# Minibinder variants against a bacterial AsnC-type protein

The target is a bacterial HTH asnC-type domain-containing protein, possibly a single domain of it. The binding site centers on a β-strand edge and a neighboring helix rich in aromatic residues.

Target sequence: MTSTPPLSVDSFDRKILDIVQHSNRATSDTIADQVGLSPAAVQRRLKRMRAQGVIQADISVVNPKAVGQTMTFVVQVTLERERVDLMHNFKKEMTANRSVQQCYYVTGSSDFILIVTAADMEGYDKFTREAFFDNANIKSFQTNVVMDNVKVGLTIPIDDQ

Starting minibinder, 89 residues: MKVTITIRKRYSEKTKKISQSSEVKDENGELLVFYESVYKEGGEKDYQLVAPVKGENINVSAKTAEELAEKAKKALKERGVEAEVHIIN

Predicted complex (target, then binder):
């Protein structure tokens, strides 16, 4: 049997994850008190879950307006051709582009949905010229400006089970 | 409430792509709405404008910039909003 570390989480792991996804600065002592483990057990579980990729990242969420990224755009992109190499190149370019906060390969009438930040309309226009307008494999794209960040986050439901 | 609507169509000779955009700015010049569709020649798309007005989004579309302008002005006027429209090719 070839061994690959399983991505399995037990009830305690799930409780720990629910806490840390809302407050990454929660201490092992605080988490331990809430979930009914020792601090050492919490630390061991967090280390394991990070090593296994159950916890993908420890990051801070920055307010874009506070750093001059005053505009956010939702962009729907449709590609002309479904060749594997062209699809791979587009994904690679979007992954590397600092203005692209999120990029989703989706089902439906569009191929990708992007979340893009920019300082202003001039910055956004430059982004689309460089990333899309001059890309022959892009059939079309549509842009909507975000009027209000009603809910922006990465938390997911984590049930006891 | 008064707004300015700008409807643009641009063409890239390099890529043979067409850009159609609609924007709405408030009385202070602050951008309220921006929609853009870019497509290759032969893949014609309608002009579209979505604007938040009095707790509702107005969503209008048309095949020409002139028709979109008329639909947008009418929809906004029904909600007490005066619009000045500019069409740029």
């Amino acid at each position: 049997m070839t061994s690959t570390p399983p991505l399995s989480v037990d009830s305690f792991d799930r409780k720990i994850l629910d806490i840390v996804q809302h407050s990454n600065r929660a201490t092992s002592d605080t988490i331990a008190d809430q979930v009914g483990l020792s601090p050492a057990a919490v630390q061991r579980r967090l280390k394991r879950m990070r090593a296994q990729g159950v916890i993908q990242a420890d990051i801070s969420v920055v307010n874009p307006k506070a750093v001059g990224q005053t505009m956010t755009f939702v962009v729907q992109v449709t590609l002309e051709r479904e060749r594997v190499d062209l699809m791979h190149n587009f994904k690679k370019e979007m992954t590397a582009n600092r203005s692209v906060q999120q990029c989703y390969y989706v089902t439906g009438s569009s191929d990708f949905i992007l979340i893009v930040t920019a300082a202003d309309m001039e910055g956004y226009d430059k982004f689309t010229r460089e990333a899309f307008f001059d890309n022959a494999n892009i059939k079309s794209f549509q842009t909507n400006v975000v009027m209000d960040n009603v809910k922006v986050g990465l938390t997911i439901p984590i049930d006891d089970q | 409430m008064k707004v300015t609507i700008t409807i643009r169509k641009r063409y890239s000779e390099k890529t043979k792509k067409i850009s159609q955009s609609s924007e709405v700015k408030d009385e202070n010049g602050e951008l309220l709405v921006f929609y853009e569709s870019v497509y290759k020649e032969g893949g014609e798309k309608d002009y579209q404008l979505v604007a938040p007005v009095k707790g509702e989004n107005i969503n209008v579309s048309a095949k020409t910039a002139e028709e979109l302008a008329e639909k947008a002005k009418k929809a906004l006027k029904e909600r007490g909003v005066e619009a000045e429209v500019h069409i740029i090719n």

The binder's third strand pairs with the target's strand, with backbone hydrogen bonds running from binder Phe34, Glu36 and Val38 to target Val145, Thr143 and Phe141, respectively. All structures and binding effects here are computed, not measured. Each mutant is made from, and compared with, the baseline, meaning the best design so far.

## 1. p.Glu36His

Binder Glu36 pairs through its backbone with target Thr143. With histidine, predicted affinity decreases, and the mutation is dropped. No reliable binding geometry emerges. Since histidine can make the same backbone bond, the side chain probably matters too.

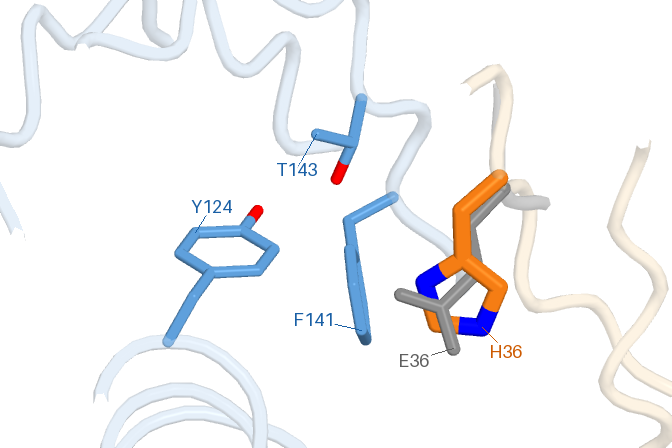
Binder p.Glu36His, with the old side chain gray, the new one orange, and target Tyr124, Phe141 and Thr143 blue. Here and below, any dashes link polar atoms that lie close in one sampled model; the discussion ignores those that don't recur across predictions.

## 2. p.Glu36Tyr + p.Glu41Asp

Binder Glu36 lies opposite target Thr143, while loop residue Glu41 has no lasting target contact. The pair is computed to be unfavorable and is discarded. The binder's placement becomes uncertain. A bulky ring may fit poorly at position 36, although neither mutation is isolated.

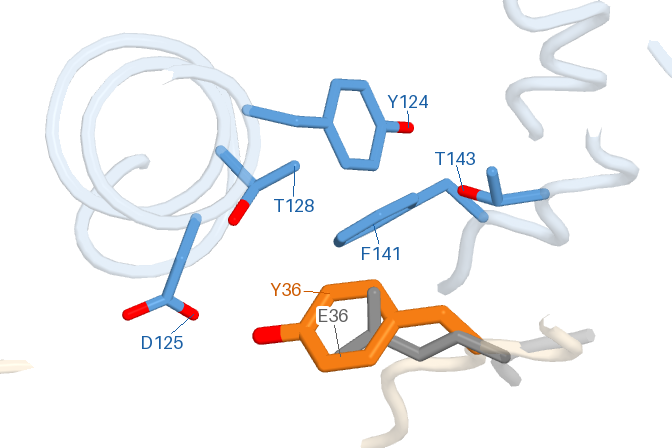
Binder p.Glu36Tyr with target Tyr124, Asp125, Thr128, Phe141 and Thr143.

## 3. p.Lys45His

Lys45, in a binder loop, grazes target Ser140 and Gln142. Predicted affinity is essentially unchanged, so the baseline stays. His45 makes no persistent contact. Binder Glu36 gains packing against target Phe141, while binder Lys17 loses hydrogen bonds to the target's backbone and binder Pro52 leaves target Met147. Position 45 appears peripheral.

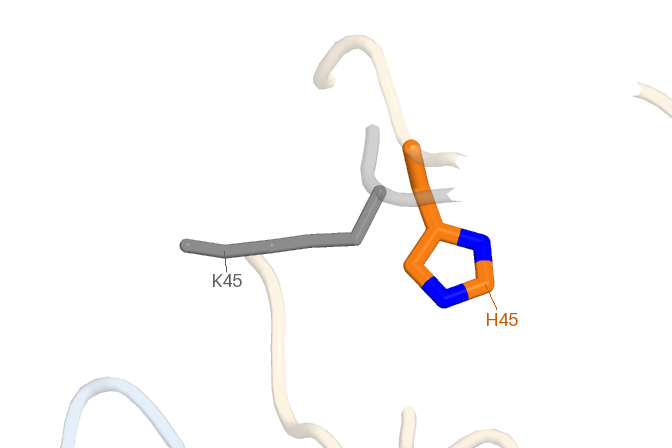
Binder p.Lys45His, with the old binder overlaid on the new pose and no target residue near enough to draw.

## 4. p.Leu32Thr + p.Phe34Ala

On the binder's third strand, Leu32 brushes target Val145 and Met147, and Phe34 nestles against target Met121, Tyr124, Thr143 and Val145. This mutant is expected to be a weaker binder and is set aside. It has no well-defined bound position. Removing the ring from a largely hydrophobic patch is the likely cause, though Thr32 may contribute.

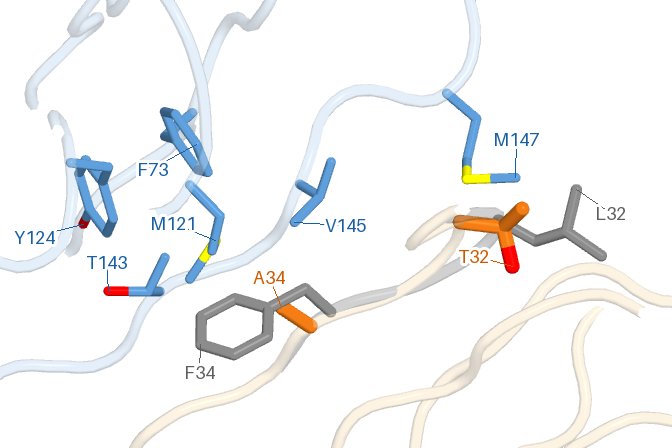
Binder p.Leu32Thr + p.Phe34Ala with target Phe73, Met121, Tyr124, Thr143, Val145 and Met147.

## 5. p.Thr15Asn + p.Glu36Tyr

Binder loop residue Thr15 hydrogen-bonds to the backbone of target Phe133 and rests against Asp134; binder Glu36 pairs with target Thr143. The mutations are predicted to destabilize the complex and are not kept. The interface cannot be modeled reliably. Tyr36, shared with mutant 2, is a plausible but unproven cause.

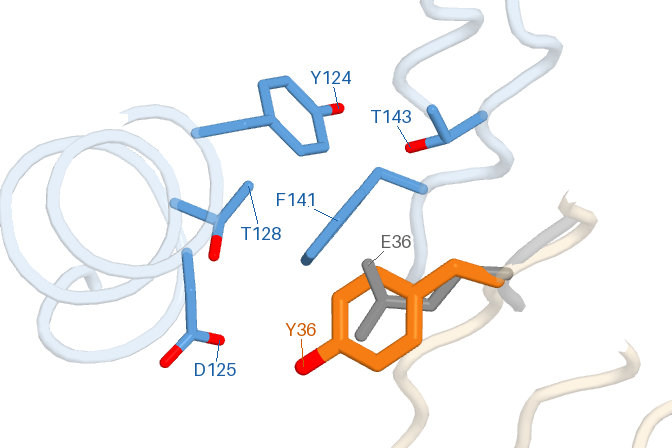
Binder p.Glu36Tyr near target Tyr124, Asp125, Thr128, Phe141 and Thr143.

## 6. p.Val33Gly

Val33, on the binder's third strand, leans on target Met147. Predicted affinity increases, and Gly33 enters the baseline. Glycine only skims target Val145 and Met147, and binder Phe34 loses its backbone bond to target Val145. These contacts do not explain the gain, though a more flexible backbone might relieve strain.

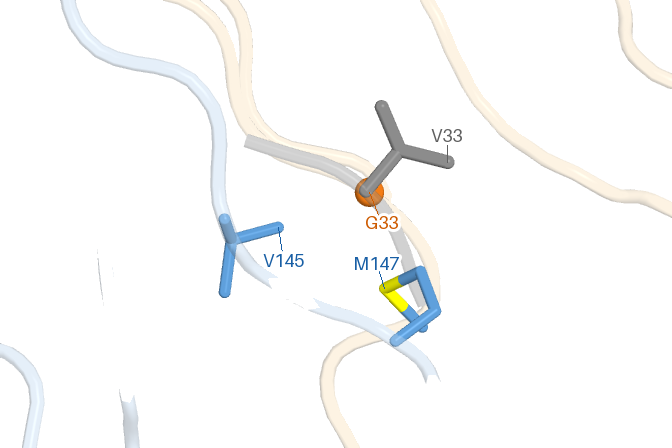
Binder p.Val33Gly with target Val145 and Met147.

## 7. p.Lys45Tyr + p.Ser61Thr

Binder Lys45 lightly contacts target Gln142, and Ser61, on the binder's fifth strand, has no regular target partner. The combination is computed to be neutral and is not adopted. Tyr45 grazes target Ser140 and Gln142, while Thr61 stays unengaged. New contacts from binder Ser37 to target Gln142, and from binder Lys40 to target Ala136 and Lys139, bring no evident benefit.

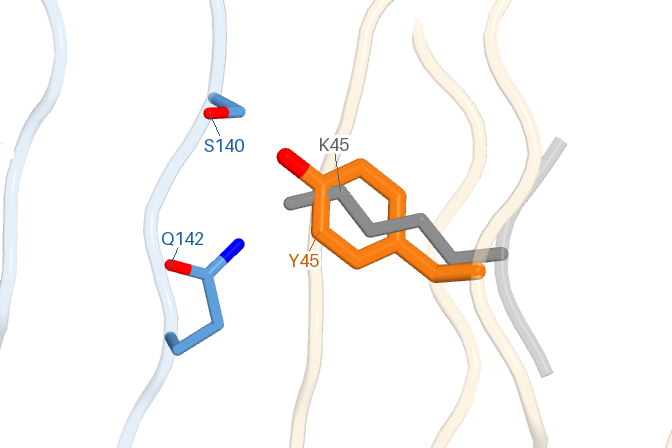
Binder p.Lys45Tyr with target Ser140 and Gln142.

## 8. p.Val38Ala + p.Lys40Pro

Binder Val38 sits against target Phe133 and Phe141. Farther along the same strand, Lys40 forms a salt bridge with target Glu80. Together, the mutations are predicted to boost binding greatly, and both are carried forward.

Ala38 retains both aromatic partners and the backbone pairing, while Pro40 trades the salt bridge for packing against target Lys139. Binder Arg10, Thr15 and Phe34 gain contacts with target Phe133, Ala136 and Tyr124, respectively, and binder Lys17 loses packing against target Ile138. A smaller side chain may let the strand seat more closely, and proline may stiffen it, but their contributions cannot be separated.

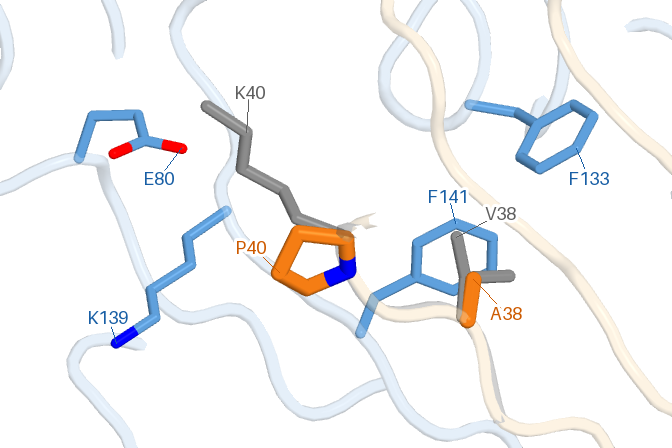
Binder p.Val38Ala + p.Lys40Pro with target Glu80, Phe133, Lys139 and Phe141.

## 9. p.Leu31Ser + p.Glu36Asp

Binder loop residue Leu31 contacts target Met71 and Val145. Besides its backbone pairing, binder Glu36 now hydrogen-bonds to target Tyr124 and lies against target Phe141. Predicted affinity decreases sharply, and the baseline stands. No dependable bound arrangement is found. Serine gives up hydrophobic surface and aspartate may be too short to reach target Tyr124, so either could be responsible.

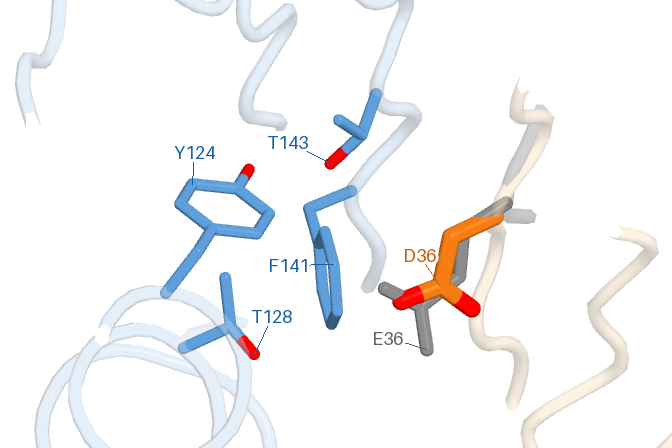
Binder p.Glu36Asp with target Tyr124, Thr128, Phe141 and Thr143.

## 10. p.Leu32Ile + p.Phe34Trp

Binder Leu32 just reaches target Met147, while binder Phe34 contacts target Phe73, Met121, Tyr124, Thr143 and Val145. The pair is predicted to diminish binding and is dropped. Ile32 behaves like leucine, but Trp34 loses target Tyr124 and Thr143. Binder Leu31 also leaves target Val145, and binder Glu36 loses its hydrogen bond to target Tyr124. The larger ring may push its neighbors out of place.

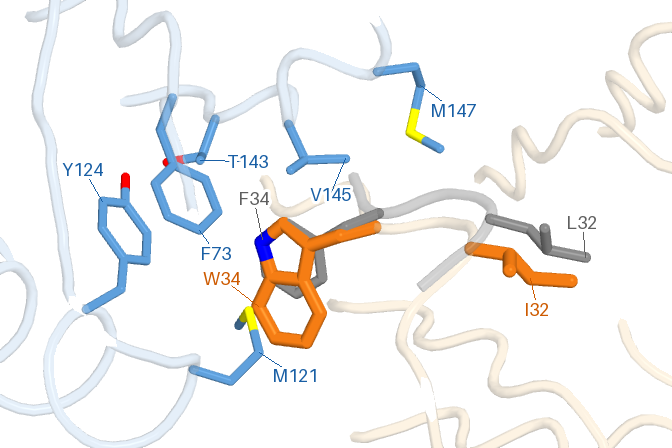
Binder p.Leu32Ile + p.Phe34Trp with target Phe73, Met121, Tyr124, Thr143, Val145 and Met147.

## 11. p.Ser12Ala + p.Tyr35Phe

Ser12, on the binder's first strand, touches target Phe133 and hydrogen-bonds to target Asp134. Binder Tyr35 rests on target Asn144. Removing both hydroxyls is computed to be unfavorable, leaving the baseline in place. Ala12 keeps only its packing, Phe35 contacts target Gln142 and Asn144, and binder Glu36 loses its bond to target Tyr124. The missing hydrogen bonds may account for the decline.

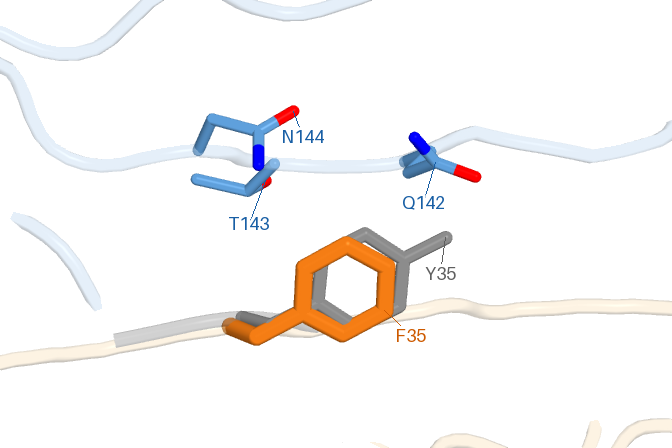
Binder p.Tyr35Phe with target Gln142, Thr143 and Asn144.

## 12. p.Ser19Tyr + p.Phe34Ile

Ser19, on the binder's second strand, abuts target Phe133, and binder Phe34 covers the patch around target Met121 and Tyr124. A much weaker binder is expected, and neither mutation is kept. How it would dock is unclear. Tyrosine may crowd target Phe133, isoleucine may poorly replace a flat ring, or both.

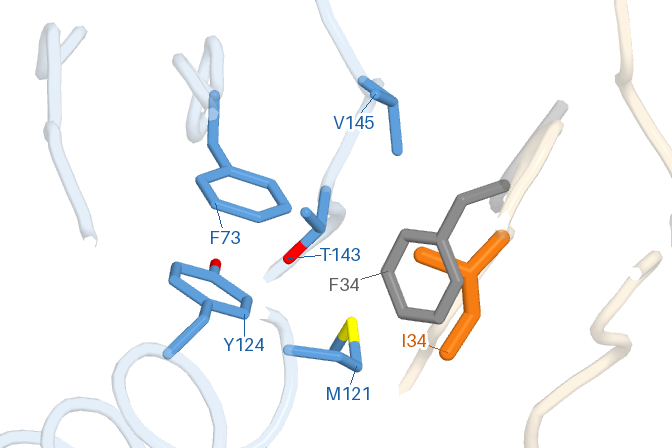
Binder p.Phe34Ile with target Phe73, Met121, Tyr124, Thr143 and Val145.

## 13. p.Ile18Tyr

Binder Ile18, on the second strand, makes glancing contact with target Phe133. Tyrosine is predicted to destabilize the complex severely and is rejected. Its own contact remains marginal, but binder Phe34 and Glu36 both lose target Tyr124, and binder Lys17 loses its bond to the backbone of target Phe133. Binder Glu36 also approaches the like-charged target Asp125, while binder Arg10 gains a hydrogen bond to target Thr128. The effect seems indirect, perhaps through a shift of the binder's sheet.

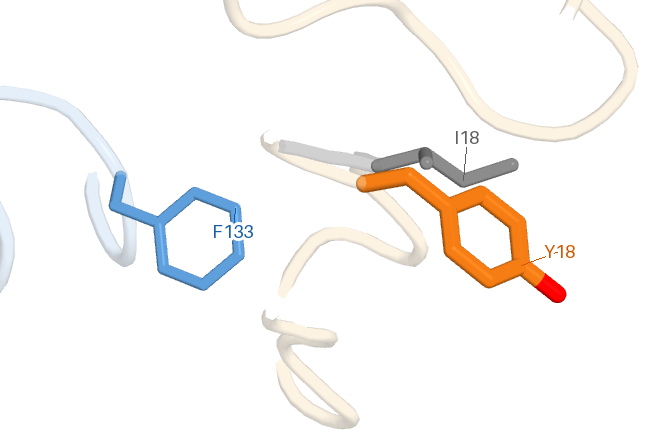
Binder p.Ile18Tyr with target Phe133.

## 14. p.Leu31Ile + p.Pro52Val

Binder Leu31 lies against target Met71 and Val145, and Pro52, on the binder's fourth strand, meets target Met147. The pair is predicted to stabilize the complex and joins the baseline. Ile31 contacts target Met71 and Met121, while Val52 only brushes target Met147. A better fit against Met71 and Met121 could help, as could valine's preference for β-strands; neither is tested alone.

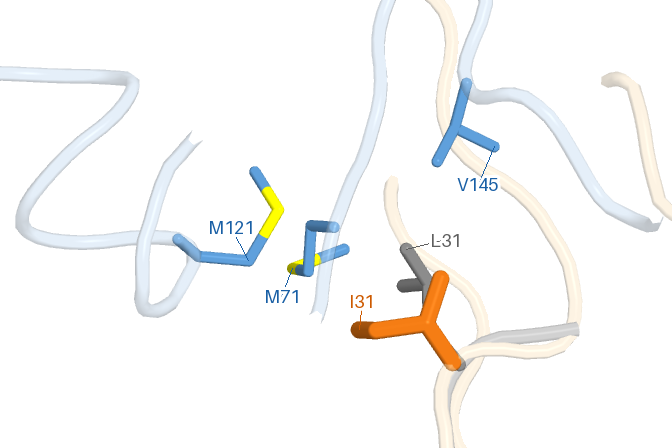
Binder p.Leu31Ile with target Met71, Met121 and Val145.

## 15. p.Ile31Val

Binder Ile31 sits against target Met71 and Met121. Predicted affinity stays about level, so isoleucine is retained. Val31 reaches the same methionines, suggesting that either β-branched hydrophobic residue serves.

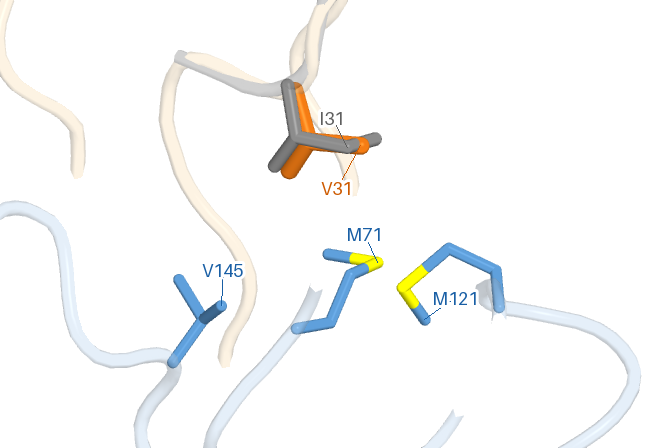
Binder p.Ile31Val with target Met71, Met121 and Val145.

## The best design

Mutant 14 is best overall and is expected to be a far stronger binder than the start. It carries p.Leu31Ile + p.Val33Gly + p.Val38Ala + p.Lys40Pro + p.Pro52Val, and its interface is predicted with confidence.

Final sequence: MKVTITIRKRYSEKTKKISQSSEVKDENGEILGFYESAYPEGGEKDYQLVAVVKGENINVSAKTAEELAEKAKKALKERGVEAEVHIIN

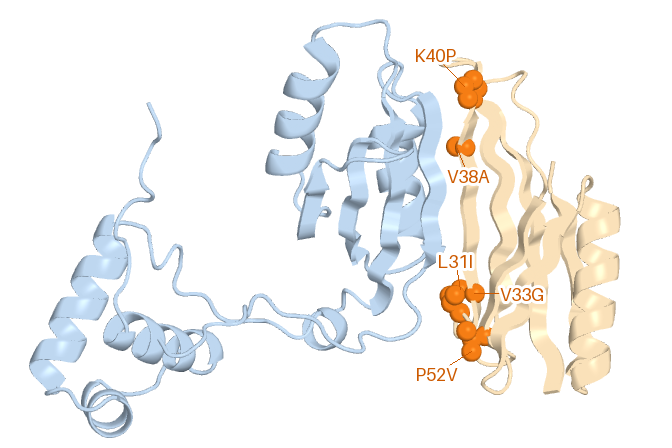
The whole final complex, with the target pale blue, the binder pale orange, and side chains that differ from the start as orange spheres.

## What this target wants from a binder

The predictions favor a binder strand paired with target Phe141, Thr143 and Val145. Along it, they favor Phe34 on the patch formed by target Phe73, Met121 and Tyr124, and Glu36 hydrogen-bonded to that tyrosine. Glycine is preferred to valine at binder position 33, and small Ala38 does well together with Pro40. Isoleucine or valine at binder position 31, modeled alongside Val52, suits target Met71 and Met121.

Binder Arg10, Ser12, Thr15, Lys17 and Ser19 form a second contact region around target Phe133. Their polar side chains offer both packing and hydrogen bonds, and Arg10 adds a salt bridge to target Asp125.

The predictions argue against histidine at binder position 36 and tyrosine at 18. On the weaker evidence of paired mutations, they also disfavor tyrosine or aspartate at 36, alanine, isoleucine or tryptophan at 34, serine at 31, tyrosine at 19, and removing the hydroxyls at 12 and 35 together. The aromatic residues tried at peripheral position 45 offer no predicted gain.